# A nanobody against Helicobacter acyl carrier protein

The target was acyl carrier protein from Helicobacter, a small protein that carries acyl groups during biosynthesis. The site spanned helices and adjoining loops, mixing hydrophobic and acidic side chains.

Target sequence: MEIVEKLFQEIGREDVTRDMEDLLEDGIIDSVDVIAFLSAAEKYYNKPISADFIEFDSFSNFANIRAMLDRALQGQ

Starting nanobody: QVQLVESGGGPVEAGGSLRLSCAASGRTLSNYYLAWFRQAPGKEREFLSVLIWSLGLASIADSVKGRFTMSRDPAKITVYLQMNGLKPEDTAVYYCAAIKSLGGGSVNYPDTYDDWGQGTQVTVSS

A model of the two together, with the target as the first chain:
Amino acid sequence: MEIVEKLFQEIGREDVTRDMEDLLEDGIIDSVDVIAFLSAAEKYYNKPISADFIEFDSFSNFANIRAMLDRALQGQ
Amino acid sequence: QVQLVESGGGPVEAGGSLRLSCAASGRTLSNYYLAWFRQAPGKEREFLSVLIWSLGLASIADSVKGRFTMSRDPAKITVYLQMNGLKPEDTAVYYCAAIKSLGGGSVNYPDTYDDWGQGTQVTVSS
């Protein structure tokens, strides 16, 4: 299972799928989902995910979320 | 690591409104999780809201949803807490807090946050 998909399942959002676009922009996910997702990701990797790596479009789609995670976890 | 300064508190009548501000001294608020807490006399600090600066995205505690909103002004590099419909039970010291990462902690817990302002007093008279 792809990690972004797994993390959405962990926060109870299995309805968010890899083909979706504009997740945050179109309100498919909200602030509660983003915070829960980031917390779940830190627990999964057992590593901090710094806000330094979160850009305005980081939660637009799975590819962007994965790119943000890759940047935040690089060298950790 | 970031020095936070709250302002905008003061006395207000029940039903009134206030807008609190939080700004960094000598450093930007960019790339932080930013939160508002309050502490009434004899009570523990209560979580009110959190904002992810880069997304401009805020979450509000259920206890104040519909009355309080959190926002940012990128030009002034400042976060705000807009408080409407104030009640005597809103009387408290209001704190701004910041952290770079959640570190596996909950946004609701004061211990999650590294940096705190001095607080600003809000007093709501009946």

All structures and binding outcomes here came from computational prediction, not measurement. Residues are numbered sequentially along each chain, without an antibody numbering scheme. Each round was compared with the parent, the best design up to that point.

## Contacts across the three loops

Round 1 combined I52L/S59A. In the binder's CDR2, Ile52 had packed against target Ile35 and Ile54, while Ser59 grazed target Ser31 and Val32. The pair was predicted to be strongly deleterious. Ala59 rested on target Val32, but Leu52 only brushed target Leu38 and Ala51. Binder Tyr33 lost its packing and binder Ser54 its hydrogen bond, probably outweighing new hydrogen bonds from CDR3. Neither edit could be blamed individually.

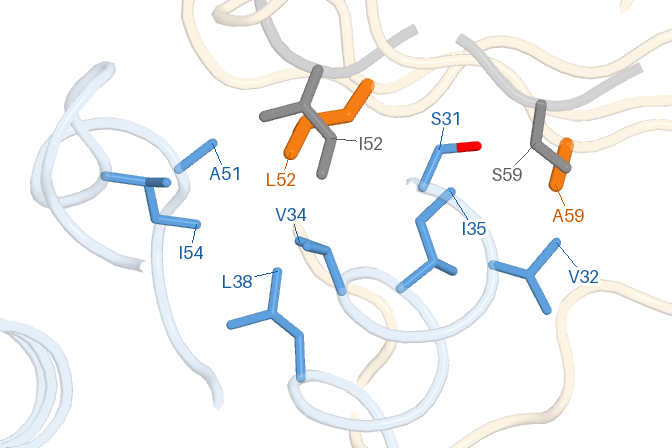
I52L/S59A near target Val32, Ile35 and Ile54, with old side chains gray, new ones orange and target residues blue. Dashes in these pictures mark polar contacts in a single prediction; the text goes by what most predictions agree on, which may be fewer bonds.

Round 2 tested G103N in CDR3, where the glycine backbone had hydrogen-bonded to target Glu42. The modelled interface improved, and this design became the parent. Asn103 kept that bond, while binder Tyr33 and Ile52 lost their packing on target Ile35. The contacts did not explain the gain, though replacing glycine may have steadied the loop.

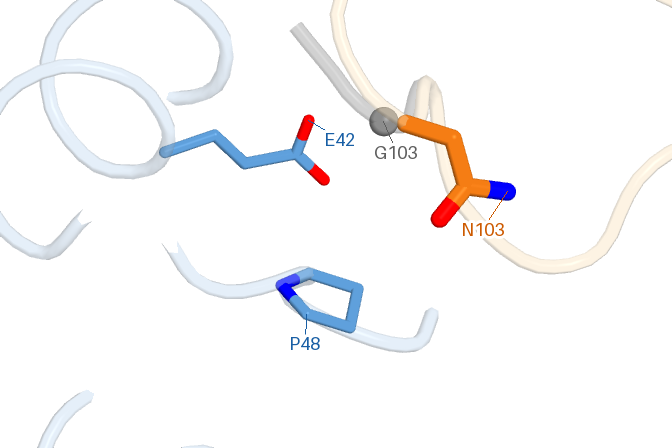
G103N beside target Glu42 and Pro48.

Round 3 made Y32F in CDR1, at a tyrosine that only skimmed target Ala51. The edit was predicted to be neutral and was not kept. Phe32 made the same light contact while neighbouring contacts shuffled, suggesting that the hydroxyl was dispensable.

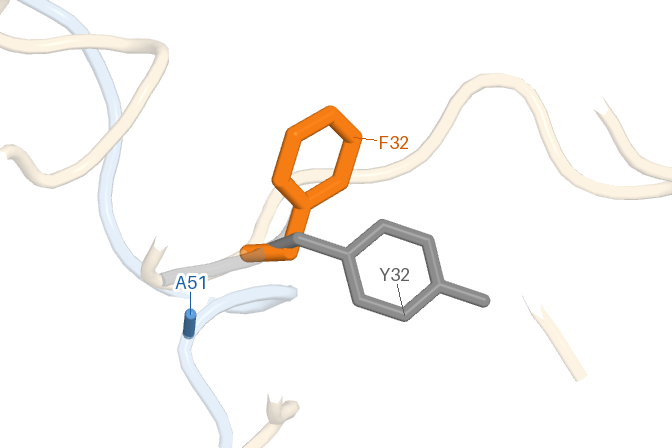
Y32F beside target Ala51.

## CDR3 and neighbouring CDR1

Round 4 introduced S101A. Binder Ser101 had lain lightly against target Glu42, Pro48, Ile49 and Ser50. The modelled interface deteriorated sharply. Alanine kept those faint contacts, but binder Lys100 stopped packing on target Asp52. The serine hydroxyl may have helped shape the loop.

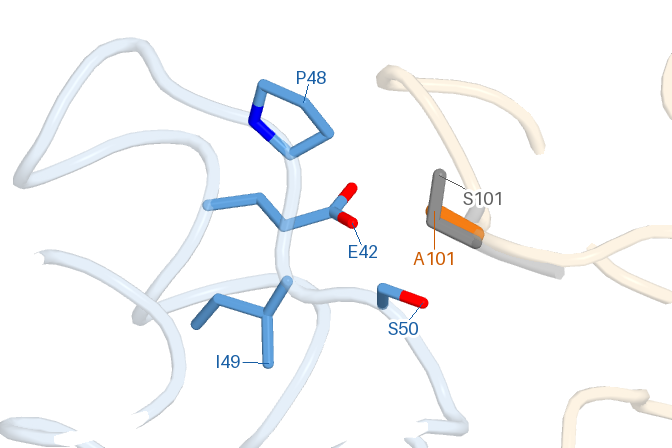
S101A near target Glu42, Pro48, Ile49 and Ser50.

In round 5, S101G/N103T changed the same serine along with the binder asparagine whose backbone bonded to target Glu42. Together they were predicted to be highly deleterious, and no reliable binding pose emerged. Losing the serine may again have mattered, but the threonine's effect could not be separated.

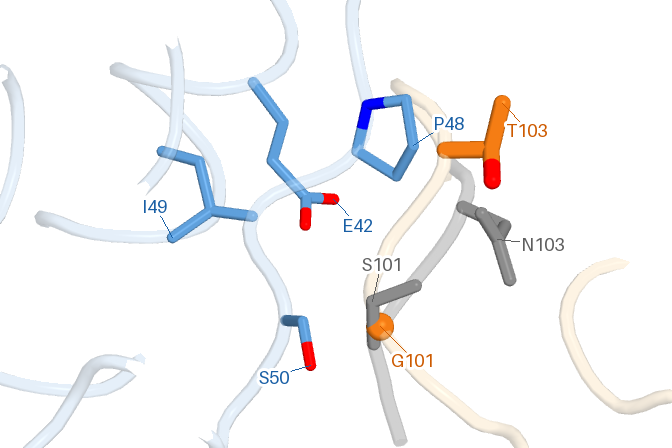
S101G/N103T near target Glu42 and Pro48.

Round 6 tried L102R. Binder Leu102 had packed against target Ser39 and hydrogen-bonded through its backbone to Glu42. The modelled interface deteriorated severely, leaving the nanobody's placement uncertain. Despite the nearby glutamate, a long, charged side chain apparently could not replace leucine's nonpolar fit.

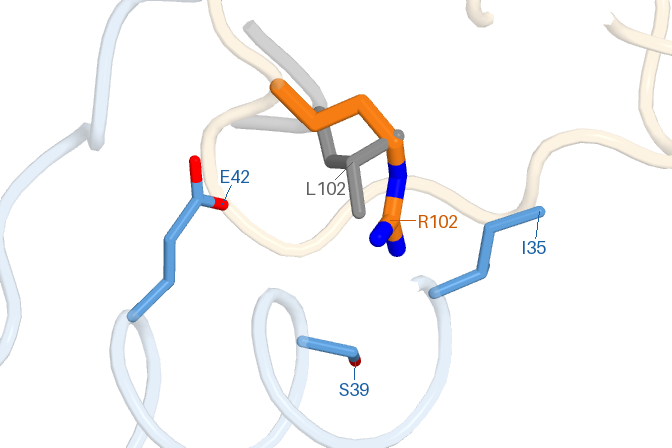
L102R overlaid on the parent's pose, with target Ile35, Ser39 and Glu42.

Round 7 returned to binder Tyr32, at the edge of target Ala51, with Y32I. The edit was predicted to be strongly deleterious. Isoleucine still grazed Ala51, but binder Tyr33 and Lys100 lost packing on target Leu38 and Asp52, respectively. Since phenylalanine had been tolerated, an aromatic ring here probably supported the surrounding loops.

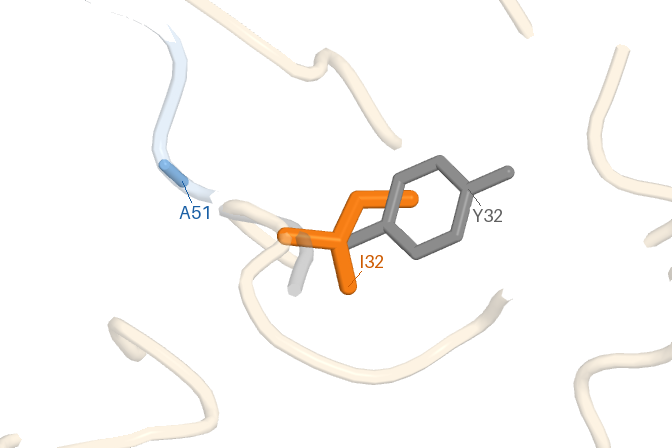
Y32I beside target Ala51.

Round 8 made L102V, shortening the binder side chain that lay on target Ser39. A large deterioration of the modelled interface followed. Valine lost that packing and the backbone bond, and only brushed target Glu42. Taken with arginine, this suggested that both leucine's shape and its nonpolar character mattered.

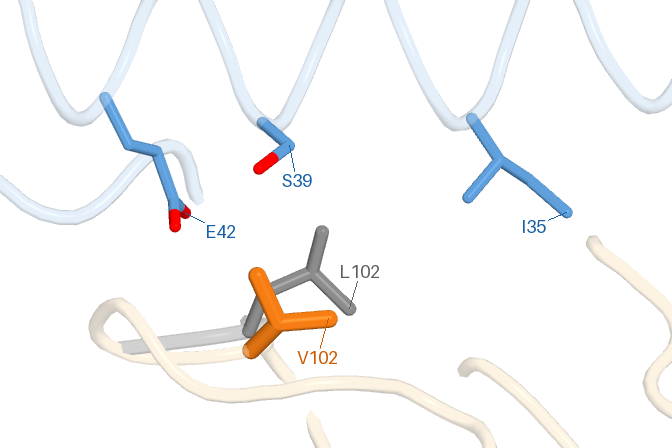
L102V near target Ile35, Ser39 and Glu42.

Round 9 placed S101D at the binder serine bordering target Glu42 and Pro48 through Ser50. It was predicted to be severely deleterious, with no dependable pose. Repulsion from target Glu42 or Asp52 may have contributed, although the alanine result pointed to a need for serine itself.

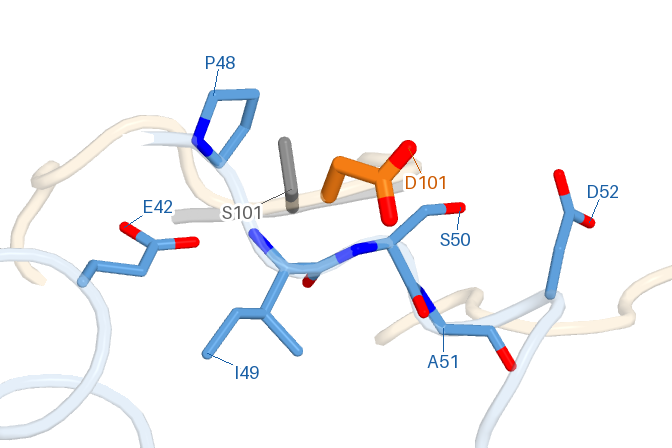
S101D overlaid on the parent's pose, with target Glu42, Pro48 and Asp52.

## The hydrophobic patch and its rim

Round 10 tested L55F in CDR2, where leucine had nestled against target Leu24, Ile54, Phe56 and Phe59. The modelled interface deteriorated. Phenylalanine added packing on target Val34 and a backbone hydrogen bond with Ile54, but lost Phe59. Binder Ser54 also lost its hydrogen bond, and binder Leu57 its packing on target Leu24. The larger ring probably displaced its neighbours.

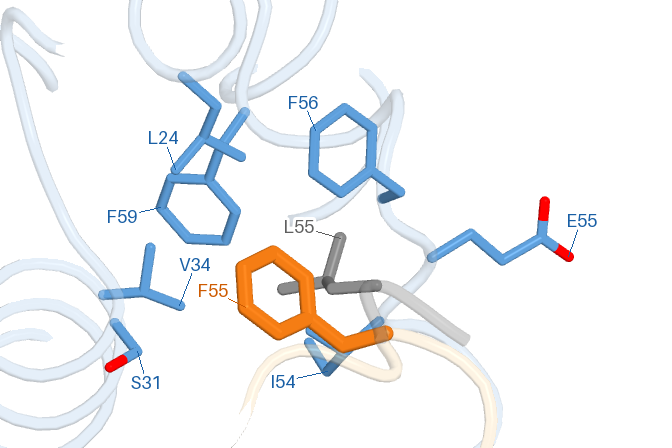
L55F among target Leu24, Val34, Ile54, Phe56 and Phe59.

Round 11 introduced S54D. Binder Ser54 had hydrogen-bonded to the backbone of target Ile54 and rested against Glu55. The edit was predicted to be highly deleterious, and the complex could not be placed reliably. A carboxylate near target Asp52 and Glu55 was probably repelled.

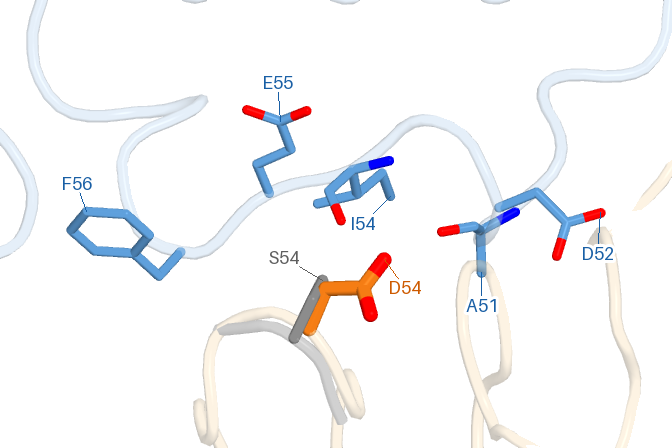
S54D overlaid on the parent's pose, with target Asp52, Ile54 and Glu55.

In round 12, Y33A replaced the CDR1 tyrosine that had packed on target Leu38 and Ala51. The modelled interface deteriorated greatly, and no trustworthy pose remained. A methyl group presumably could not cover the hydrophobic surface that the ring had buried.

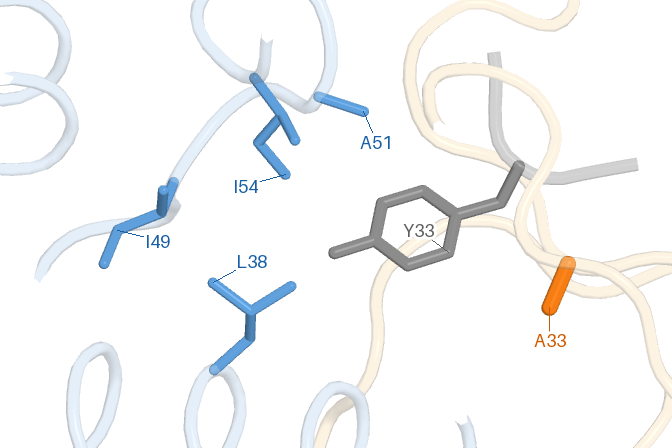
Y33A near target Leu38, Ala51 and Ile54.

Round 13 tried S54W at the binder serine beside target Ile54 and Glu55. Tryptophan was predicted to be strongly deleterious, again without a well-defined pose. Its bulky indole probably lacked room so close to the target backbone.

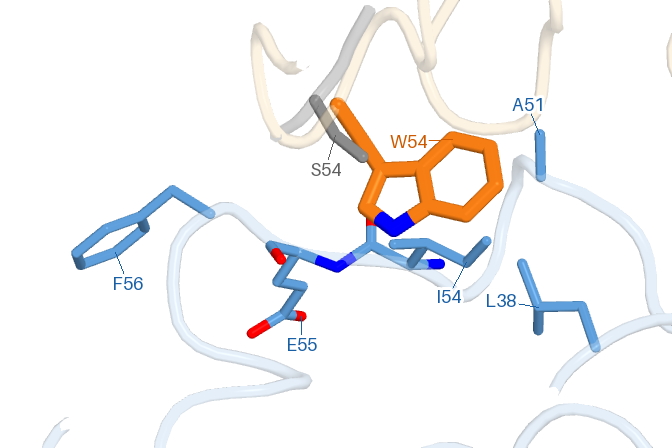
S54W overlaid on the parent's pose, with target Ile54, Glu55 and Phe56.

## CDR2 and the flanks of CDR3

Round 14 made I99V at a CDR3 position with no persistent target contact. The predicted effect was neutral, so the parent stayed. Valine also made no lasting contact, which likely explained why losing one carbon mattered little.

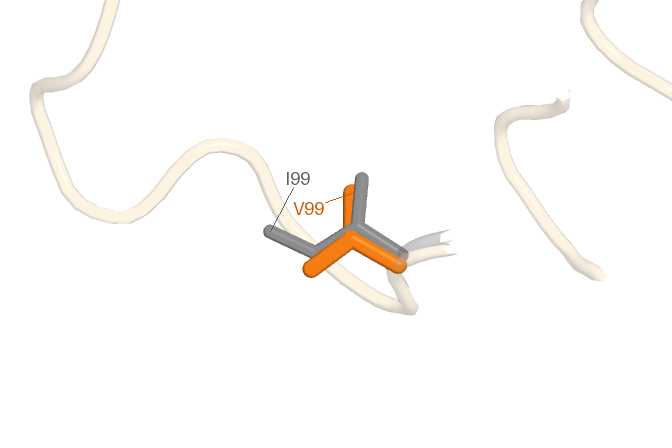
I99V, with no target residue close enough to show.

Round 15 tested S54A, removing the binder hydroxyl that had bonded to the backbone of target Ile54. The edit was predicted to be beneficial and was carried forward. Ala54 packed on target Ile54 and Glu55, and binder Ser59 gained a backbone hydrogen bond to target Ser31, although binder Tyr33 and Leu57 lost some packing. Alongside aspartate and tryptophan, this suggested that being small and uncharged mattered more here than hydrogen bonding.

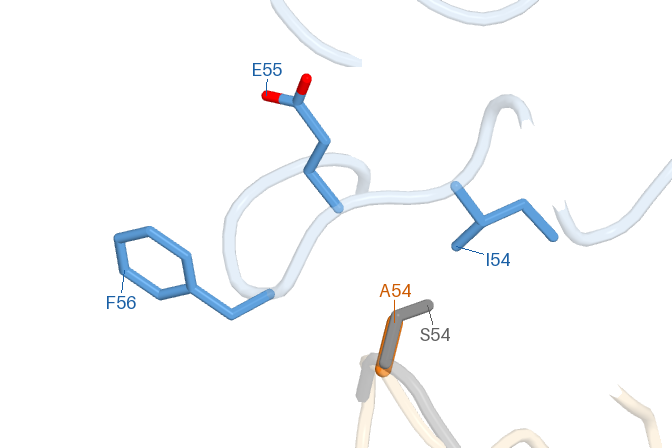
S54A beside target Ile54, Glu55 and Phe56.

Round 16 combined A58P/D111T. Binder Ala58 had made a backbone hydrogen bond to target Ser31, while Asp111 in CDR3 had no stable target contact. The modelled interface improved, and both edits were kept. Pro58 retained the bond, Thr111 made no lasting contact, and binder Ser59 lost its new bond. Proline may have stiffened CDR2, or removing a negative charge may have suited the acidic target, but neither edit was tested alone.

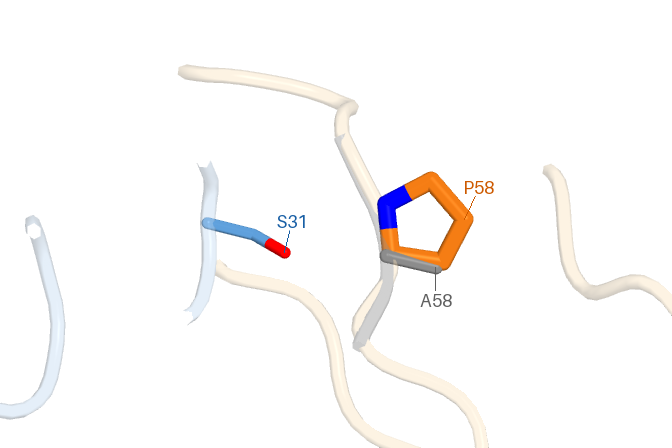
A58P beside target Ser31.

## What the target wants from a binder

The best design carried S54A/A58P/G103N/D111T. Its predicted interface was confident and far better than that of the starting nanobody.

Final nanobody: QVQLVESGGGPVEAGGSLRLSCAASGRTLSNYYLAWFRQAPGKEREFLSVLIWALGLPSIADSVKGRFTMSRDPAKITVYLQMNGLKPEDTAVYYCAAIKSLNGGSVNYPTTYDDWGQGTQVTVSS

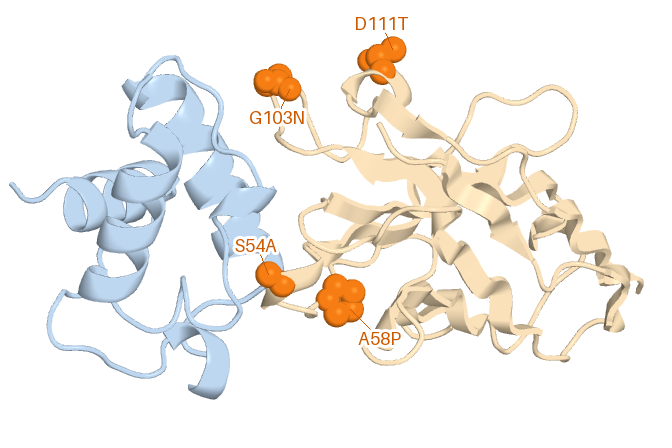
The final complex, with the target pale blue, the binder pale orange and the changed side chains as orange spheres.

The predictions favored hydrophobic coverage from CDR2, with binder Leu55 among target Leu24, Val34, Ile54, Phe56 and Phe59, supported by binder Ile52 and Leu57. They favored small, uncharged alanine at binder position 54 and, as a pair, Pro58 and Thr111. In CDR1, they favored an aromatic ring at position 32 and Tyr33 against target Ala51.

In CDR3, the favored design kept the salt bridge from Lys100 to target Asp52, serine at 101, and Leu102 against target Ser39. The backbones of binder Leu102, Asn103 and Gly104 hydrogen-bonded to target Glu42, and binder Val107 covered target Ile35.

On the binder, the predictions argued against acidic side chains at 54 or 101, extra bulk at 54 or 55, loss of the rings at 32 or 33, and replacement of Ser101 or Leu102.